# Editing a nanobody against NrdH-redoxin

Target, NrdH-redoxin from the FCB group: MKKVTIYSKPDCHLCDIAKERVLNVQKRVPFELEMVDIRGTQVLFDRYCEKIPVVAIDEQEIFVYRVSEKVLEKKLQE

Starting nanobody, numbered sequentially along its chain: QVQLVESGGGLVQPGGSLRLSCAASGFSIEDYAMGWYRQAPGKQRELVARFVLDGYTYYADSVKGRFTISGDNAKNTVYLQMNSLKPEDTAVYYCNALDIADGILEEMEDYWGQGTQVTVSS

This is the structural model for those sequences.
Amino acid sequence: MKKVTIYSKPDCHLCDIAKERVLNVQKRVPFELEMVDIRGTQVLFDRYCEKIPVVAIDEQEIFVYRVSEKVLEKKLQE
Amino acid sequence: QVQLVESGGGLVQPGGSLRLSCAASGFSIEDYAMGWYRQAPGKQRELVARFVLDGYTYYADSVKGRFTISGDNAKNTVYLQMNSLKPEDTAVYYCNALDIADGILEEMEDYWGQGTQVTVSS
């Protein structure tokens, strides 16, 4: 089963939208969802503080800022 | 054809203020992550602020509380209000636009303006 990770932080409107779209895809395609707060470590903060949300599939970064449900669904079925 | 035109740079004394403008054409700023970078002589270009309309706003620690990025969707223009300027803020300031319409990382491209000089000196 593939894992989708959303790198985000609180008070991030685009992060809320991205999560909503990822959850919509989860209604149709099974995957594990992990939410990661980038403030949790300095390594995460340094990597993502200039760009959130980031959405990864099995630790491969696919989306930044916005998520396409159609493309996510396609990537998950490959 | 994407174009970014910066303006508002100049010479200012320490403690002064400047407002930079970046007029965009060829795209809508709401579909782009808009940013300001700066490059001082002998230094690498650094991100100063990044703005996504209705979204995330980032500031470098060196400018937090002094600089404000904002957008005017009707004028398709992004601003950088710079207050309490210091000599270390002296640099060429570049507007940057990153296409985020689909969000697909491998397809993202960015565009740069020609830059505007900001000099903070007595």

All structures and outcomes below were computed, not measured.

## Candidate 1: Y56M+L105H

Judged against the reference (the best design so far, initially the starting nanobody), the Y56M+L105H variant's predicted hold was far looser. In the binder's CDR2, Y56 had rested on target C49 and I52 and hydrogen-bonded to the C49 backbone. In CDR3, L105 had lain against target E61 and V64, pairing backbones with I62. The variant could not be placed reliably, and neither edit could be blamed alone.

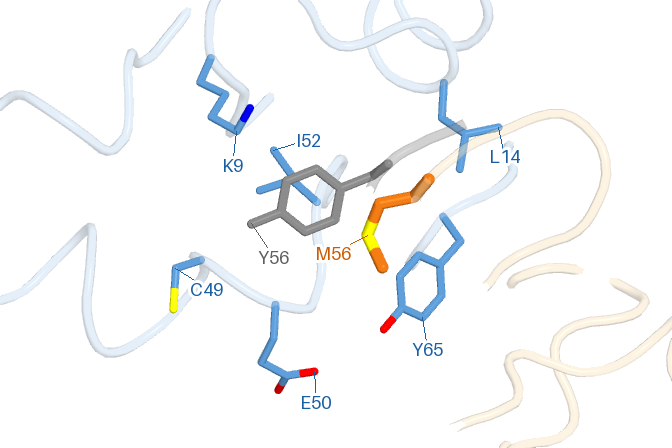
Y56M near target C49, E50 and I52, with the old side chain gray, the new one orange and target residues blue. Dashes in these pictures mark polar contacts in a single prediction; a bond that most other predictions lack is treated as absent in the text.

## Candidate 2: G103S

G103S made the nanobody bind far worse in the prediction. The backbone of G103, in CDR3, had hydrogen-bonded with that of target V64; with serine, no dependable binding arrangement emerged. Glycine fits tight spaces and adopts backbone angles unfavorable for other residues, and this loop may have needed either property.

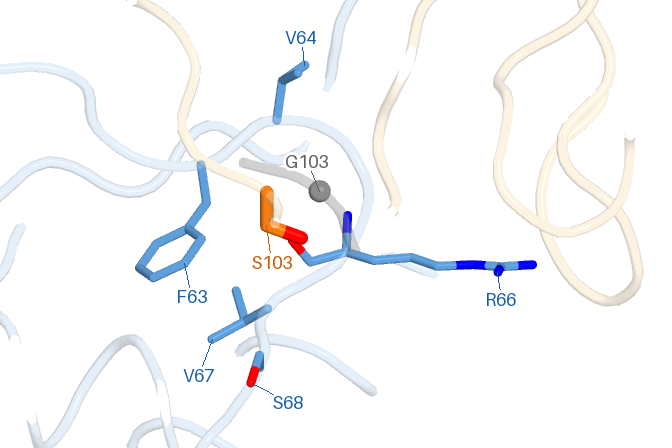
G103S beside target F63, V64 and R66.

## Candidate 3: I104L

With I104L, predicted binding held about steady, and the reference stayed. Both side chains met target F63 and V71, suggesting that this hydrophobic patch accepted either shape from CDR3. Elsewhere, binder D31 lost its salt bridge to target R66, and binder M108 lost contact with target Y65, at no evident net cost.

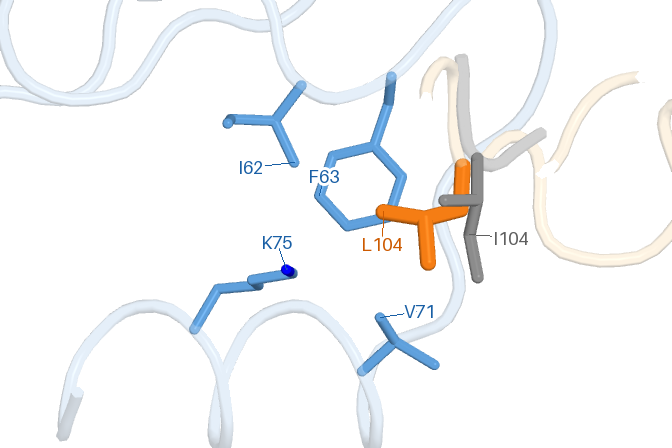
I104L with target I62, F63, V71 and K75.

## Candidate 4: L105R

In the L105R variant, modelled recognition of the target was poorer than in the reference. Arginine kept leucine's contacts and added a salt bridge to target E61, but brought its positive charge near target K51. Binder V52 also lost contact with target Y65. Repulsion, along with the cost of partly burying a charge, may have outweighed the new bridge.

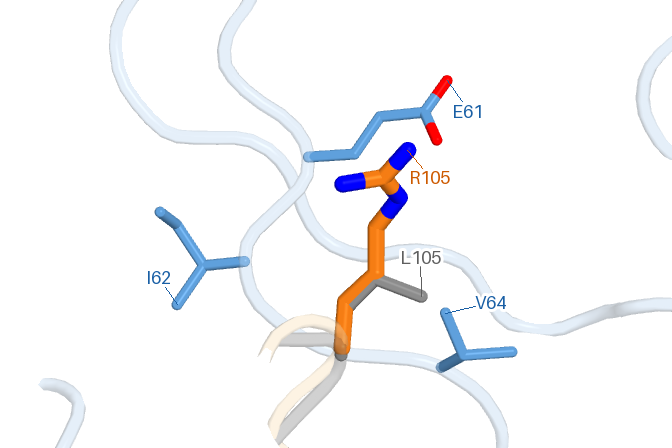
L105R beside target E61, I62 and V64.

## Candidate 5: D54Y+L105A

The D54Y+L105A variant's expected affinity sank below that of the reference. Position 54, in CDR2, only grazed target H13 with either residue. Alanine at 105 preserved the backbone hydrogen bond to target I62 but no longer reached E61 or V64. That lost packing seemed the likelier cause, though it was not tested separately.

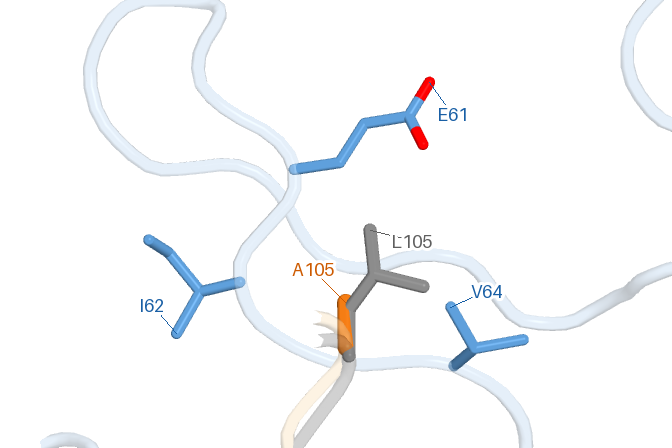
L105A beside target E61, I62 and V64.

## Candidate 6: E30V+L105F

In predicted binding, E30V+L105F made the nanobody far inferior to the reference. E30, in CDR1, had hydrogen-bonded through its backbone to target R66, which valine could in principle also do. A rigid ring might have fitted poorly where binder L105 met target E61 and V64, but no trustworthy complex was available to show this.

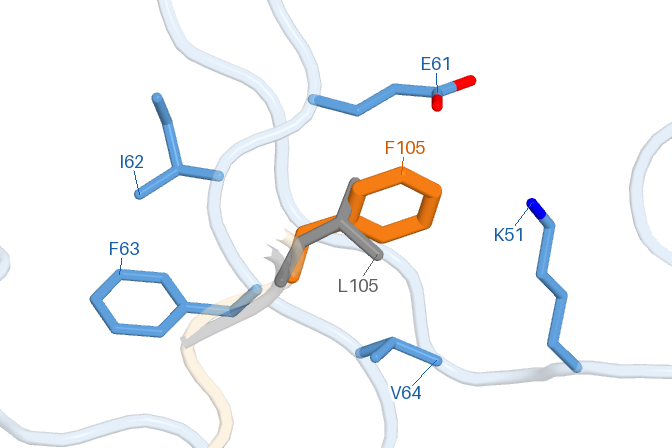
L105F among target K51, E61, I62 and V64.

## Candidate 7: A33Q+V52A+G103D

With A33Q+V52A+G103D, the computed grip on the target was much looser than the reference's. Binder A33 in CDR1 and V52 in CDR2 had both touched target Y65, with V52 also reaching L14. The variant's placement was uncertain. Losing G103 could have sufficed, given G103S, so little could be learned about the other edits.

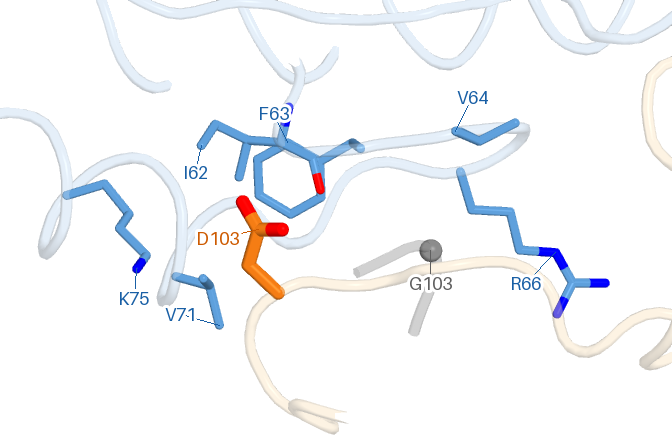
G103D, laid onto the reference's pose, near target F63, V64 and R66.

## Candidate 8: I100T+D102K+I104A

I100T+D102K+I104A was predicted to make the nanobody bind far worse. In CDR3, I100 had leaned on target Y65 and R66, I104 had covered target F63 and V71, and D102 had skimmed target F63, R66 and S68. Shrinking both isoleucines removed hydrophobic surface, and lysine may have repelled R66. Without a reliable structure, these explanations remained guesses.

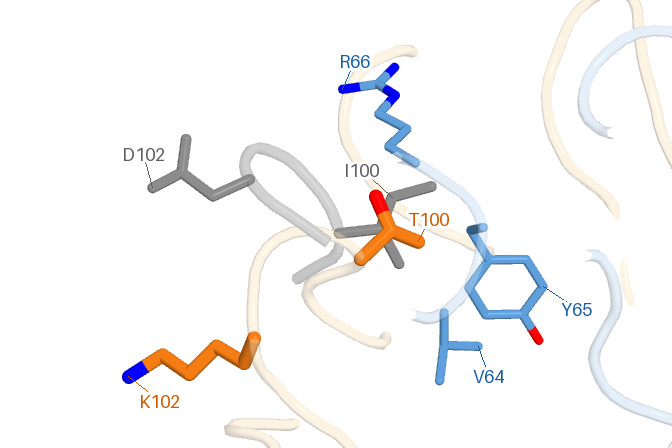
I100T+D102K, laid onto the reference's pose, near target V64, Y65 and R66.

## Candidate 9: D102Q+L105F

Under D102Q+L105F, modelled binding worsened sharply, and no convincing complex emerged. Binder D102 had been peripheral, whereas L105 had sat directly on target E61 and V64. Both candidates containing L105F fared very badly, casting suspicion on phenylalanine, although each carried another edit.

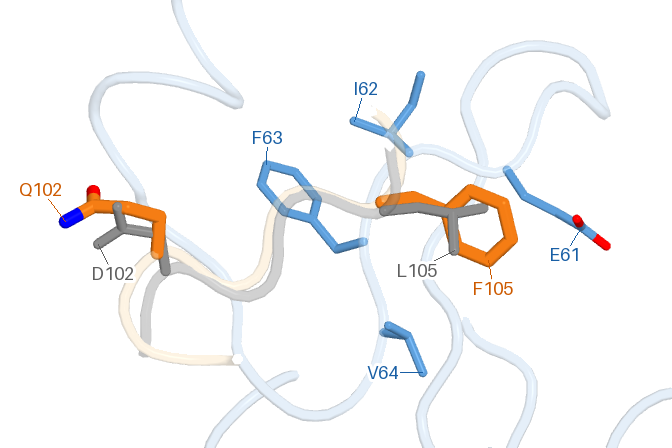
D102Q+L105F with target E61, I62, F63 and V64.

## Candidate 10: I104V

In the I104V variant, predicted recognition improved, and this design became the reference. Valine, one carbon smaller and still branched near the backbone, kept the contacts with target F63 and V71, while binder M108 lost its contact with target Y65. The loop perhaps settled more comfortably, but the contacts did not explain the gain.

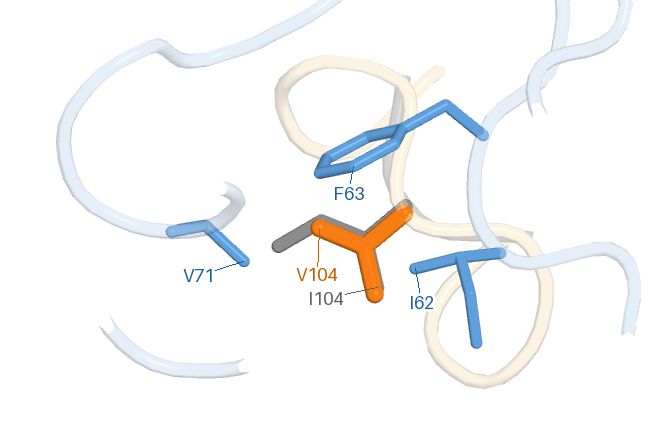
I104V beside target I62, F63 and V71.

## Candidate 11: G103N

With G103N, expected affinity fell far below that of the new reference. Binder G103 had still paired backbones with target V64, and asparagine, like serine, left the nanobody without a credible placement. This strengthened the inference that the position needed glycine's size or flexibility.

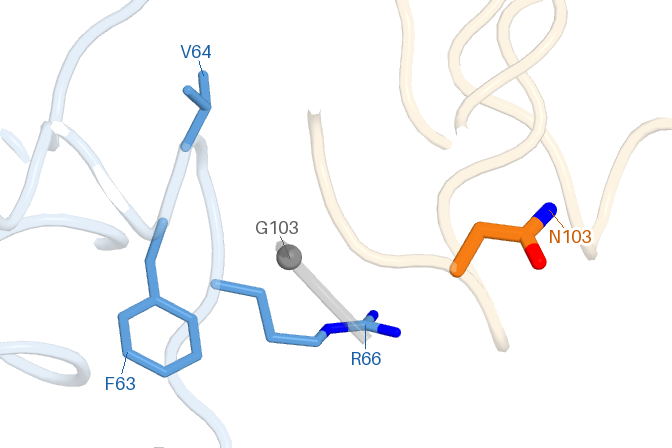
G103N, laid onto the reference's pose, near target F63, V64 and R66.

## Candidate 12: I100W

I100W left the nanobody far inferior to the reference in computed binding. In this reference, binder I100 only brushed target V64 and R66, but light contact need not mean spare room. Tryptophan's bulk may have crowded the interface or distorted CDR3; the modelled complex was too uncertain to tell.

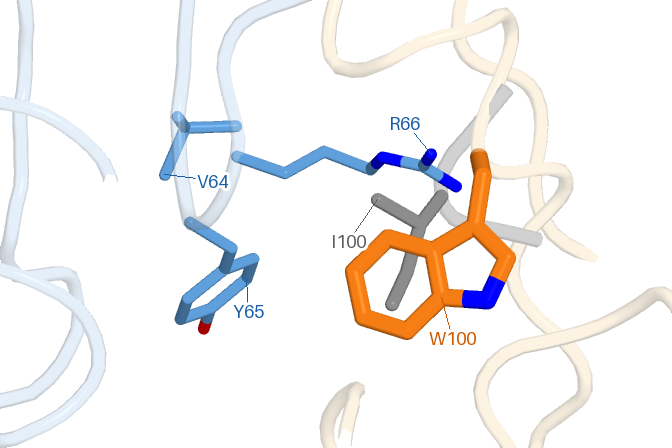
I100W near target V64, Y65 and R66.

## Candidate 13: Y56F+A101T

Against the reference, the Y56F+A101T variant's predicted hold was firmer, and both edits were carried forward. Binder Y56 had by now been resting on target L14, without its original hydrogen bond. F56 instead met target E50, I52 and Y65, so dropping the hydroxyl may have let the ring settle better. In CDR3, T101 grazed target R66 where alanine had made no consistent contact, and it could also have contributed.

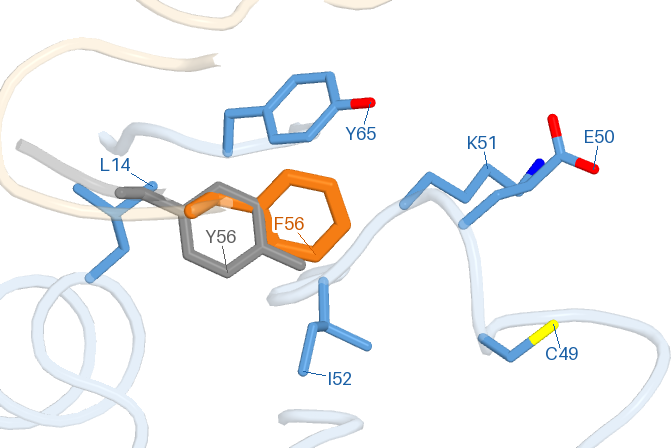
Y56F among target L14, E50, I52 and Y65.

## Candidate 14: D54E+E107S+D110T

D54E+E107S+D110T made the nanobody bind better in the model, and all three edits entered the reference. Binder D54 had scarcely reached target H13. Glutamate, one carbon longer, lay against target L14 and I17 and formed a salt bridge with R66, while binder M108 lost contact with target V64. CDR3 positions 107 and 110 made no stable target contact before or after. D54E thus offered the most direct explanation, though removing two negative charges may also have mattered.

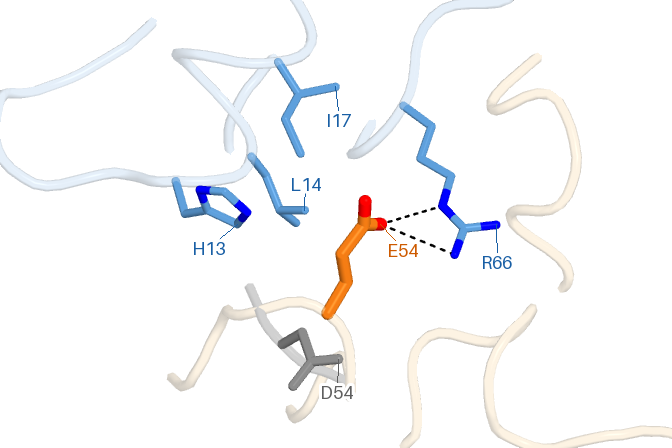
D54E with target H13, L14, I17 and R66.

## Candidate 15: E54Y

The consequence of E54Y was a large drop in predicted binding. Tyrosine gave up the salt bridge to target R66 and the packing against L14 and I17, and merely skimmed H13. This single edit supported the idea that glutamate's combination of reach and negative charge suited the site.

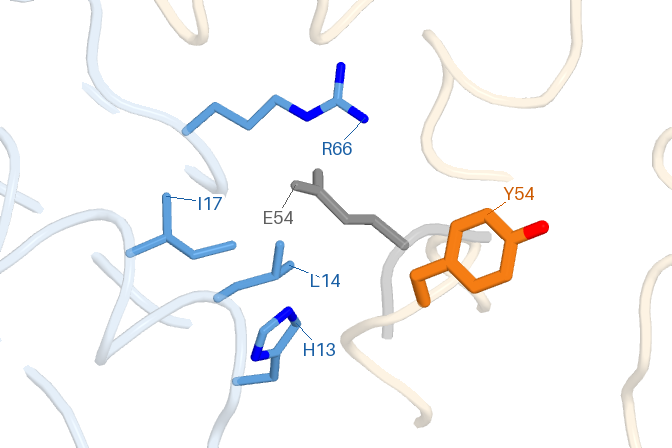
E54Y with target H13, L14, I17 and R66.

## Candidate 16: V104Y+L105M

In the V104Y+L105M variant, computed recognition roughly equalled that of the reference, which was retained. Both binder positions kept their contacts. Y104 also reached target I62 and K75, hydrogen-bonding to the latter; M105 added target F63; and binder M108 regained target V64. However, binder E106 lost a salt bridge with K75, which may have cancelled those gains.

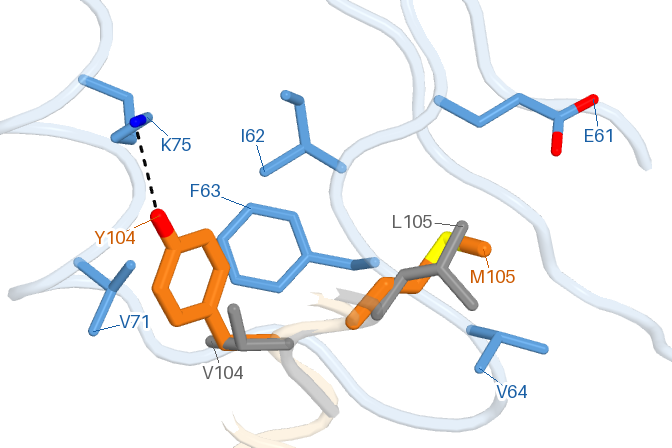
V104Y+L105M among target I62, F63, V64, V71 and K75.

## Candidate 17: E54Y+Y58H+G103S

The expected affinity of E54Y+Y58H+G103S sank far below the reference's, with no reliable docking geometry. Binder Y58, in CDR2, had lain against target C49 and E50. Because E54Y and G103S had each been very damaging alone, the effect of histidine could not be read from this result.

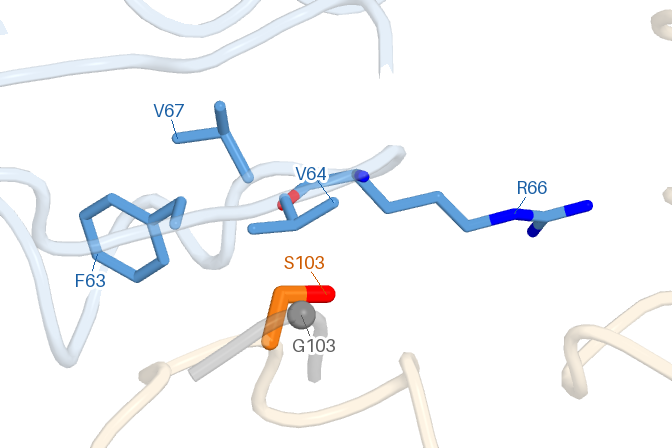
G103S near target F63, V64, R66 and V67.

## Candidate 18: V52I+F56Y+Y58I

In modelled binding, V52I+F56Y+Y58I was inferior to the reference. Binder I52 kept valine's contacts. Binder Y56 gained a hydrogen bond to the backbone of target I52 but left E50, and binder I58 lost target C49. Binder A33, L47 and E54 also parted from target Y65, E50 and L14, respectively. Together, these CDR2 edits apparently loosened packing beyond their own positions.

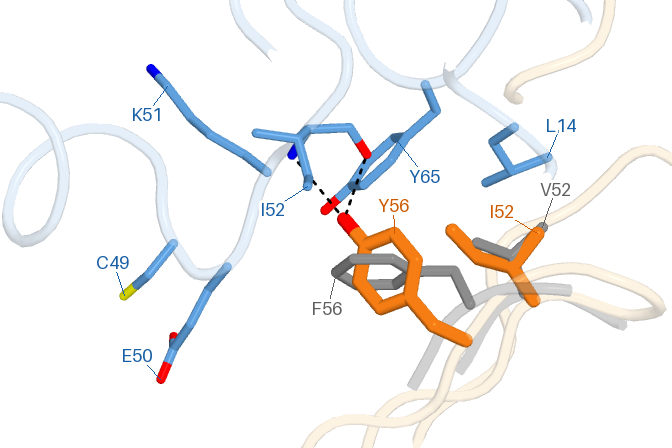
V52I+F56Y among target L14, C49, E50, I52 and Y65.

## The best design and what the target wanted

The best design was candidate 14, carrying D54E+Y56F+A101T+I104V+E107S+D110T. It was predicted to bind far better than the starting nanobody, with a confidently modelled interface.

Its sequence: QVQLVESGGGLVQPGGSLRLSCAASGFSIEDYAMGWYRQAPGKQRELVARFVLEGFTYYADSVKGRFTISGDNAKNTVYLQMNSLKPEDTAVYYCNALDITDGVLESMETYWGQGTQVTVSS

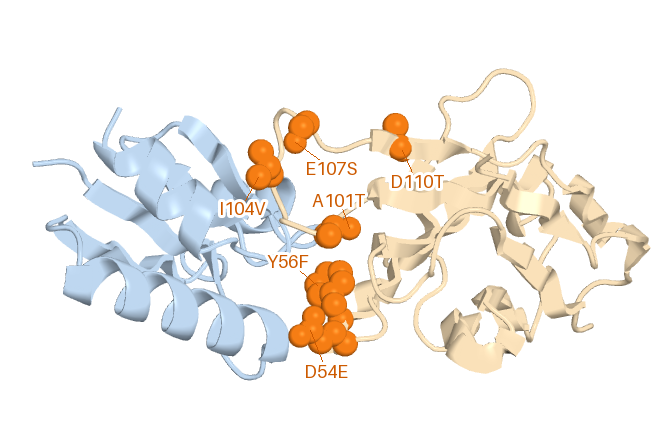
The whole final complex, with the target pale blue, the binder pale orange and side chains that differ from the start as orange spheres.

The predictions favored a CDR3 that paired backbones with the target's E61–V64 strand through binder positions 103 and 105. Glycine was preferred at 103 and leucine at 105, with methionine tolerated alongside V104Y. At 104, valine did best against target F63 and V71, although larger residues were accommodated. On either side, binder I100 met target Y65 and R66, and binder E106 formed a salt bridge with target K75.

In CDR2, the predictions favored glutamate at 54, reaching target L14, I17 and R66, and hydrophobic or aromatic side chains (V52, F56 and Y58) over target L14, C49, E50, I52 and Y65. Binder E30 and D31 added polar contacts to target R66, while A33 and framework L47 lay against target Y65 and E50, respectively.

The predictions argued against replacing binder G103, and against tryptophan at 100, tyrosine in place of E54 and arginine at 105. Alanine, histidine and phenylalanine at 105 were also suspect, though seen only in combinations. An added hydrogen bond or salt bridge did not ensure better predicted binding when neighboring contacts were lost.